Interviewer: The target is a STAS/SEC14 domain-containing protein from Maricaulis sp.: MPVKVELLEDGLFVSMICWGVLSRQETGWAHETVREHVVAANAIGILVDVRDTEITSTPAYSAEIVENFIFALERSLPIAFLPPLGWSEAHFERVWSLVPELDIWVEVFKAREAALDWLRIATEPSDRTPQSDRKKAAH

The starting design is a 70-residue minibinder: DEYLKLFTAAQLQAMLAAHMREFTRLFGVPHLSPEDGEPEPETEAKRAQYRKEYKALVRALREQEALEAQ

A model of the two together, with the target as the first chain:
């Protein structure tokens, strides 16, 4: 299987790494496996790393796969996405324009560490209210 | 929409999970082939309705979670 699913940050995040070419069945297995890890660990964030995949499908098919992945999670969680390196910027933009807006936090990154940094922020328990006196690093 | 305010965050989470599971049951198998041009209008209309319902559930869940955390 050209898929690796693992827990990060003591089970806070589920990471899915794919490489090479996935069949429709392998894609379905990957989606279900991520959902199973989310449930088992009660994870609060998702990292999707498909940088090393060879995806030749149409933009419409790719966007449908993204939507199906989101719904397969059976929870509304922040998702950090690392798109295939083999996609041109134009191809990525076409795929992303076809992904429906679902009122969830999905952000796109080029580097895995930037994606992890974002997930830590997006999953913090208290966000909006900036009144905390424990705040020191301005950014 | 208004009736969703009657549920706890735990109830809304269970409702959301069931809704997403039903979406996956209905639409989880890719129907587009390499020759496919456009999705069928009836299927797209159904997906759009499920997206609308999903958004309502997520909004209600977020609001209820905020209330219970205060």
């Amino acid at each position: 299987m050209p898929v690796k699913v693992e827990l990060l940050e003591d089970g806070l995040f589920v990471s899915m790494i794919c490489w090479g070419v996935l069949s429709r069945q392998e894609t379905g297995w990957a989606h279900e496996t991520v959902r199973e890890h989310v449930v088992a660990a009660n994870a609060i964030g998702i990292l999707v790393d498909v940088r090393d995949t060879e995806i030749t499908s149409t933009p419409a098919y790719s966007a449908e796969i993204v939507e199906n992945f989101i719904f397969a999670l059976e929870r509304s969680l922040p998702i950090a996405f690392l798109p295939p390196l083999g996609w041109s910027e134009a191809h990525f933009e076409r795929v992303w324009s076809l992904v429906p807006e679902l009122d969830i936090w999905v952000e796109v990154f080029k580097a895995r560490e930037a994606a992890l940094d974002w997930l830590r922020i997006a999953t913090e328990p208290s966000d909006r209210t900036p009144q905390s006196d424990r705040k020191k690093a301005a950014h | 929409d208004e009736y969703l305010k009657l549920f706890t965050a735990a109830q809304l989470q269970a409702m959301l999970a069931a809704h997403m599971r039903e979406f996956t049951r209905l639409f989880g198998v890719p129907h587009l082939s390499p020759e496919d041009g456009e999705p069928e209008p009836e299927t797209e209309a159904k997906r759009a309705q499920y997206r609308k319902e999903y958004k309502a559930l997520v909004r209600a869940l977020r609001e209820q979670e905020a209330l219970e955390a205060q």

Where do they meet?

Designer: The binder's second and third helices cover target F71, L102 and I104, a hydrophobic patch bordered by acidic E64, E67, E74 and D103. Its connecting loop reaches target R24 and Y61. All structures and binding effects here are computed, not measured.

Interviewer: What do the binder replacements Y54E/R62Q do?

Designer: Y54 rests on target F71, L102 and I104, while R62 hydrogen-bonds to D103's backbone. Predicted affinity falls sharply. No reliable pose emerges, plausibly because glutamate suits neither the hydrophobic patch nor its acidic border.

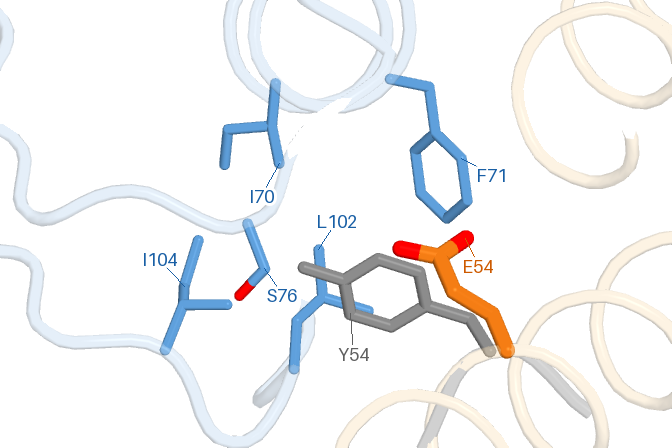
Y54E overlaid on the earlier pose near target F71, L102 and I104, with the old side chain gray, the new orange and target residues blue. Each close-up shows one of several predicted models, with close polar atoms joined by dashes; a bond that most other predictions lack is treated as absent in the text.

Interviewer: And R47G/R62Q?

Designer: R47 forms salt bridges with target E64 and E67, and R62 bonds to D103. This candidate comes out far behind in the prediction. Its placement is uncertain; glycine removes a charge and may loosen the helix.

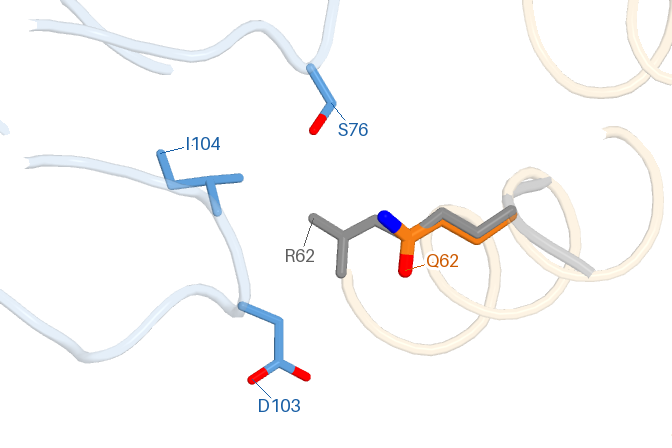
R62Q overlaid on the earlier pose near target D103 and I104.

Interviewer: What about T24N/Y54F?

Designer: T24 grazes target F71 and A72; Y54 covers the hydrophobic patch. The modelled interface improves, making this the running best. N24 hydrogen-bonds to the backbones of target F71 and A72, while F54 keeps the aromatic packing without a hydroxyl. Either could explain the gain.

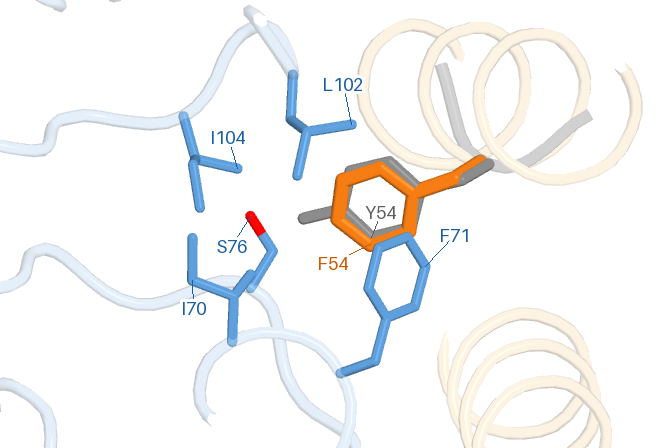
Y54F beside target F71, L102 and I104.

Interviewer: On that background, A17E/E22D?

Designer: A17 lies against target E74, and E22 has no steady partner. The pair is predicted to be advantageous and joins the running best. E17 meets target R75, perhaps helped by their opposite charges, and binder V29 gains contact with target H31. D22 stays unengaged.

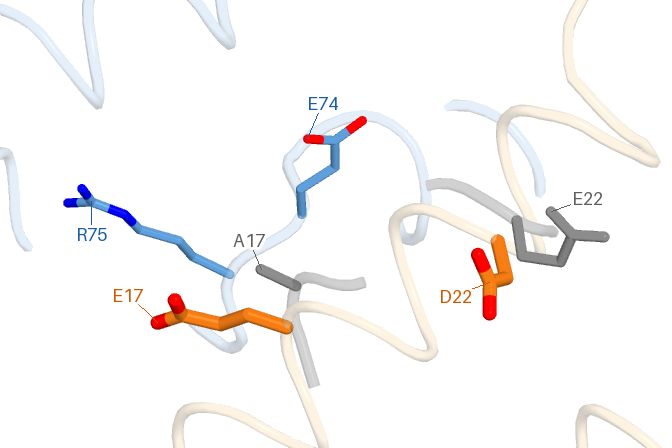
A17E/E22D with target E74 and R75.

Interviewer: How does F27D/R47P fare?

Designer: F27's backbone bonds to target N68; R47 pairs with E64 and E67. The candidate underperforms badly in silico. It finds no dependable pose, possibly because proline disrupts the helix and aspartate adds charge near an acidic surface.

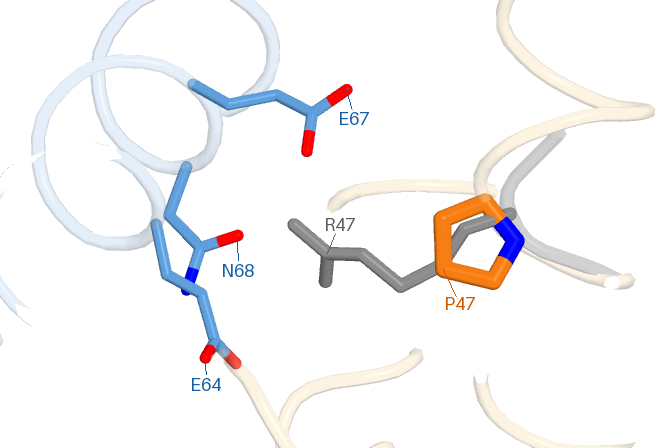
R47P overlaid on the earlier pose near target E64, E67 and N68.

Interviewer: And M20T/F27Y?

Designer: M20 nestles against target F71, E74 and R75; F27 bonds to N68. The modelled interface deteriorates greatly. Y27 keeps that backbone bond, but T20 misses target R75, suggesting that methionine's reach matters.

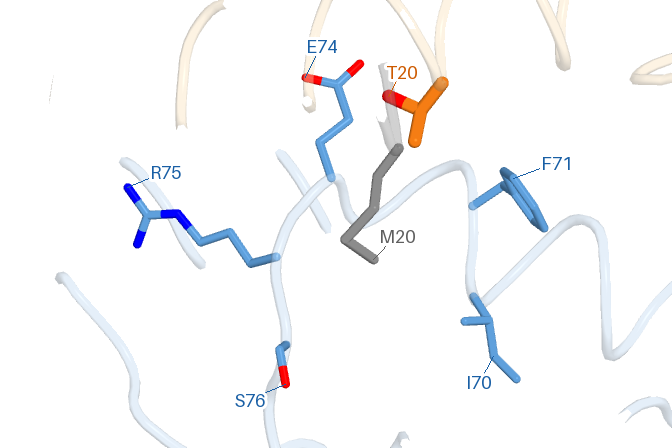
M20T beside target F71, E74 and R75.

Interviewer: What happens with E35K/R51T?

Designer: E35 touches target S57 and Y61; R51 pairs with E67 and lies along P100 and L102. Predicted affinity falls steeply. K35 disengages and T51 only brushes target E67, so lost packing and charge pairing probably both contribute.

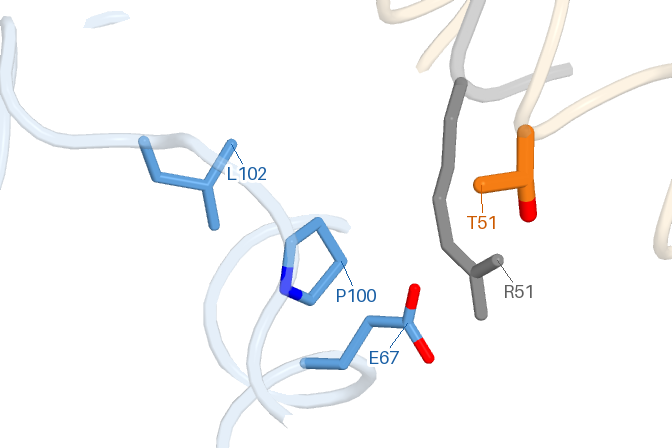
R51T beside target E67, P100 and L102.

Interviewer: And E17R/R62Y?

Designer: E17 contacts target R75, and R62 bonds to D103's backbone. This comes out far behind in the prediction. The binder shifts, with R17 pairing with target D117 and Y62 meeting target P83 and K110, apparently poor substitutes for the earlier arrangement.

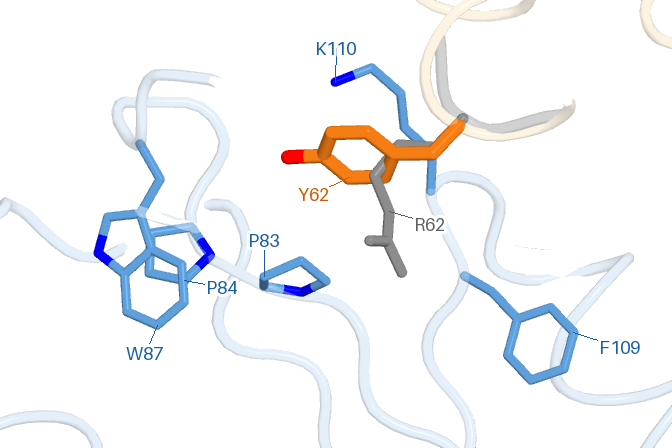
R62Y near target P83 and K110, with the old binder overlaid on the new pose.

Interviewer: What of F23W/L32F?

Designer: F23 sits against target E67 and F71; L32 contacts R24, Y61, E64 and I65. These replacements are predicted to be severely damaging. W23 gains a hydrogen bond to target N68 while binder F27 loses its own, and F32 drops the backbone bond to target R24. The added bulk may displace the loop.

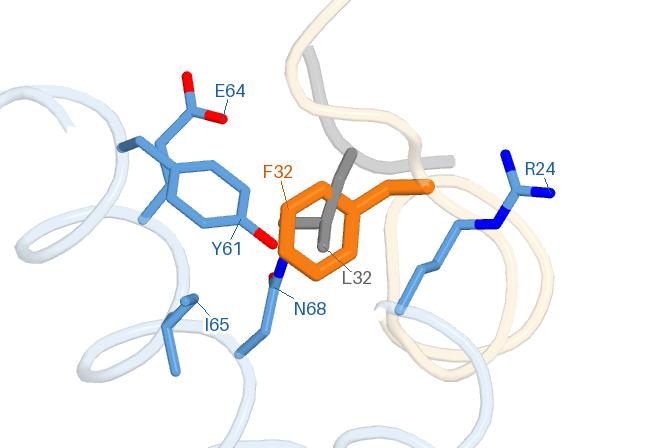
L32F among target R24, Y61 and I65.

Interviewer: How about R51L/R62S?

Designer: R51 forms a salt bridge with target E67, and R62 bonds to D103. Predicted affinity falls a long way. No convincing pose remains, perhaps because shorter, uncharged side chains cannot engage the acidic border.

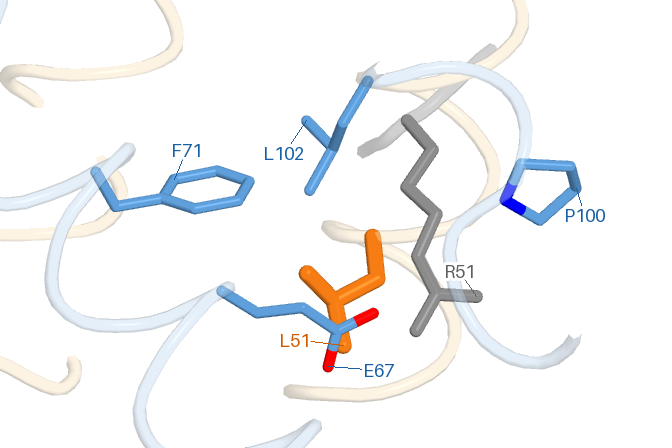
R51L near target E67, P100 and L102.

Interviewer: And N24V/R51I?

Designer: N24 touches target A72; R51 spans E67, P100 and L102. In silico, the pair underperforms heavily. There is no trustworthy pose to interpret, though hydrophobicity alone seems unable to replace arginine, and both new residues are beta-branched, which can strain helices.

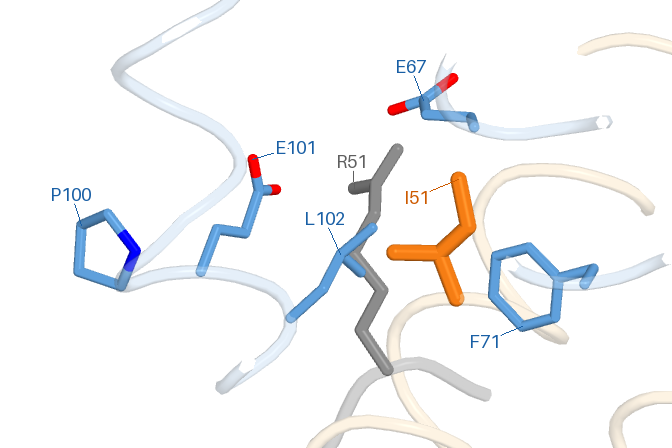
R51I near target E67, P100 and L102.

Interviewer: What does G28E/E35Q do?

Designer: Binder G28 skims target N68, while E35 meets target S57 and Y61. The modelled interface deteriorates markedly. E28 remains peripheral, Q35 disengages, and binder V29 loses target T27, G28 and H31, suggesting a disturbed loop.

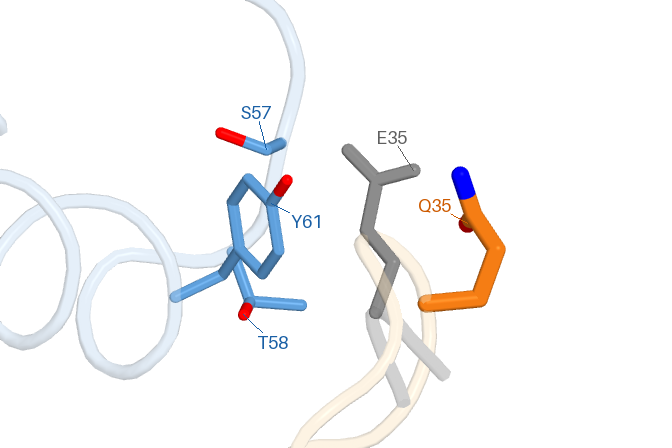
E35Q beside target S57, T58 and Y61.

Interviewer: And S33T/K55R?

Designer: S33 hydrogen-bonds to target R24 and E64; K55 lies against L102 and D103. The prediction puts this far behind. The pose moves, with T33 merely touching target R24 and R55 meeting target E101. Even conservative replacements can apparently upset hydrogen-bond geometry.

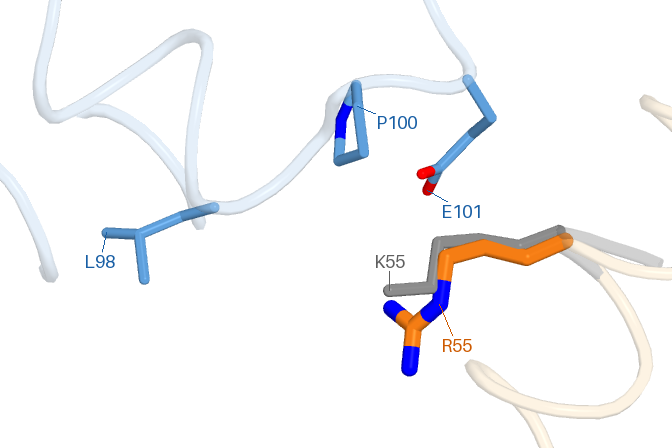
K55R near target P100 and E101, with the old binder overlaid on the new pose.

Interviewer: What about M20Q/L32W?

Designer: M20 covers target F71, and L32 fits against Y61 and I65. Together the replacements are predicted to be highly damaging. Docking becomes uncertain; glutamine may be too polar, or tryptophan too large.

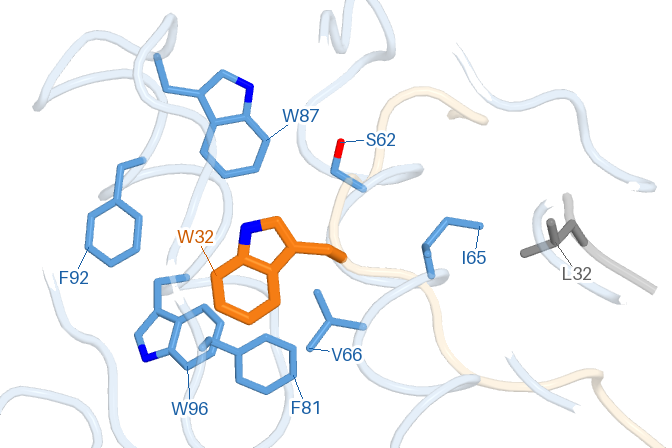
L32W overlaid on the earlier pose, with target S62, I65 and V66.

Interviewer: And M20W/V29D?

Designer: M20 contacts target F71, E74 and R75; V29 rests on target R24, T27, G28 and H31. Predicted affinity falls drastically. No clear pose forms, possibly through crowding by tryptophan or the cost of burying aspartate.

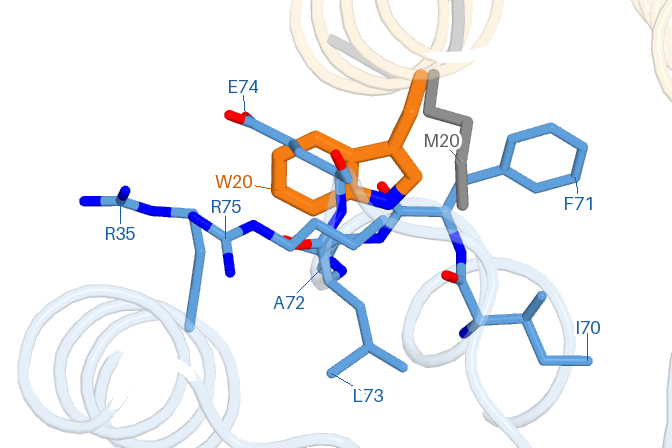
M20W overlaid on the earlier pose near target F71, E74 and R75.

Interviewer: How does G28S/R47K compare?

Designer: Binder G28 grazes target N68, and R47 bridges target E64 and E67. It underperforms in silico, though less severely. K47 pairs only with target E64, suggesting that lysine's charge cannot fully replace arginine's broad tip. Serine may also alter the loop.

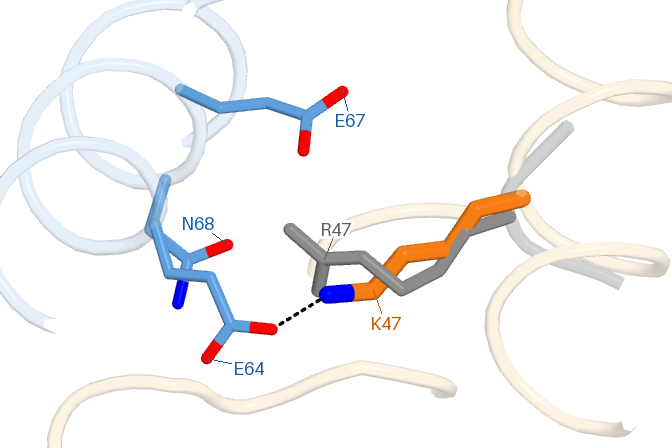
R47K beside target E64, E67 and N68.

Interviewer: And V29S/P30W?

Designer: V29 lies along the target helix from R24 to H31, while P30 brushes target R24. The modelled interface deteriorates substantially. W30 reaches target H31, but S29 leaves that helix, probably sacrificing useful nonpolar packing.

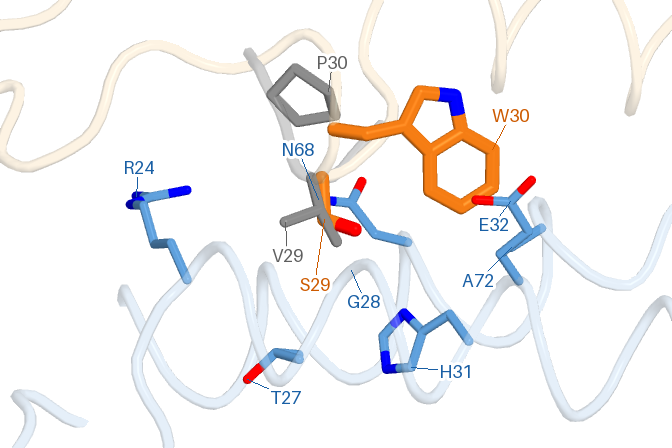
V29S/P30W with target R24, T27, H31 and N68.

Interviewer: What comes of R21M/V58I?

Designer: R21 forms a salt bridge with target E74, and V58 touches D103. The candidate lands far behind in the prediction. Both new residues keep those neighbours, but the salt bridge disappears, as does binder L32's bond to target R24. Those losses may explain it.

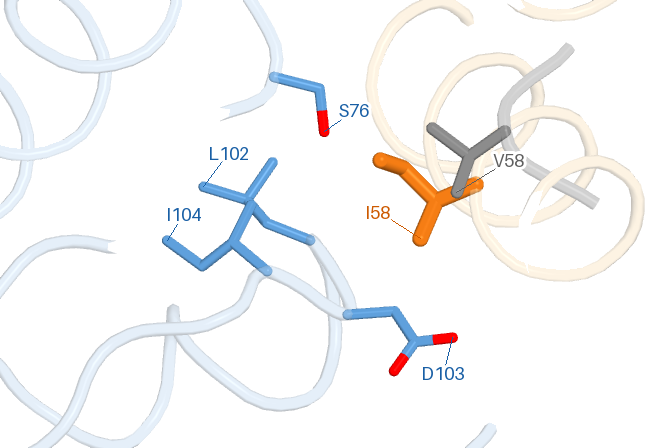
V58I beside target D103 and I104.

Interviewer: And E17Q/P34S?

Designer: E17 leans on target R75; P34 lightly touches Y61. Predicted affinity rises, and this becomes the running best. Q17 only grazes target E74, and S34 target R24 and Y61, so their contacts don't explain the gain. Elsewhere, binder F23 meets target N68 and binder N24 regains its bond to target F71.

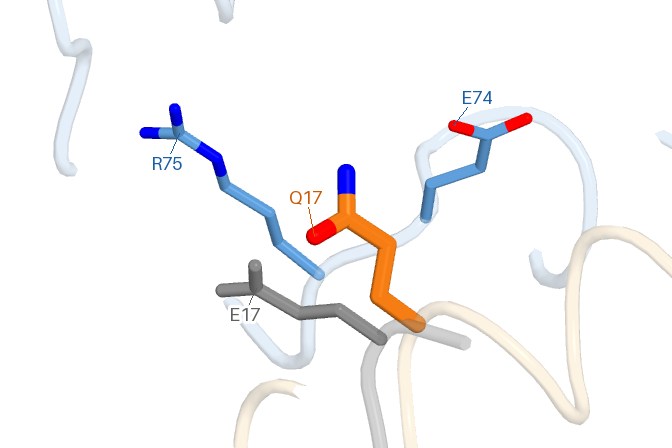
E17Q beside target E74 and R75.

Interviewer: Which design is best overall?

Designer: The one carrying A17Q/E22D/T24N/P34S/Y54F, which comes out far ahead of the start in the prediction: DEYLKLFTAAQLQAMLQAHMRDFNRLFGVPHLSSEDGEPEPETEAKRAQYRKEFKALVRALREQEALEAQ

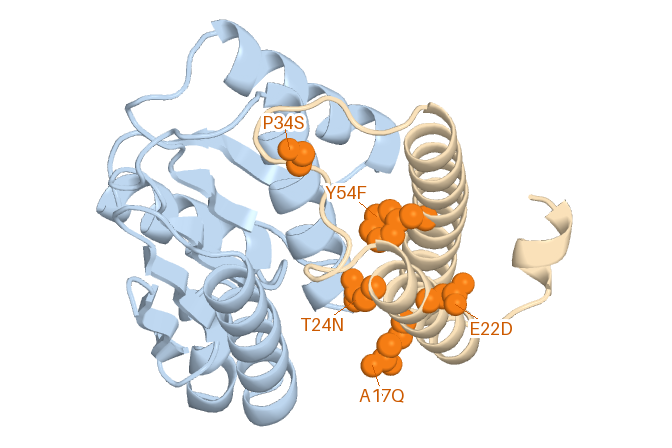
The final complex, with the target pale blue, the binder pale orange and side chains differing from the start as orange spheres.

Interviewer: What does this target want from a binder?

Designer: The predictions favor a hydrophobic centre, with binder M20, F23 and F54 around target F71, and N24 bonding to its backbone. Around that, they favor arginines at binder positions 21, 47, 51 and 62, facing the target's acidic border. In the binder's loop, they favor modest aliphatic side chains at 29 and 32, hydrogen-bonding serine at 33 and glutamate at 35.

Because the replacements come in pairs, individual preferences remain inferences. Still, the predictions argue against removing those arginines, putting an acid at 54, exchanging methionine at 20 for something polar or bulky, or crowding the loop with aromatic rings.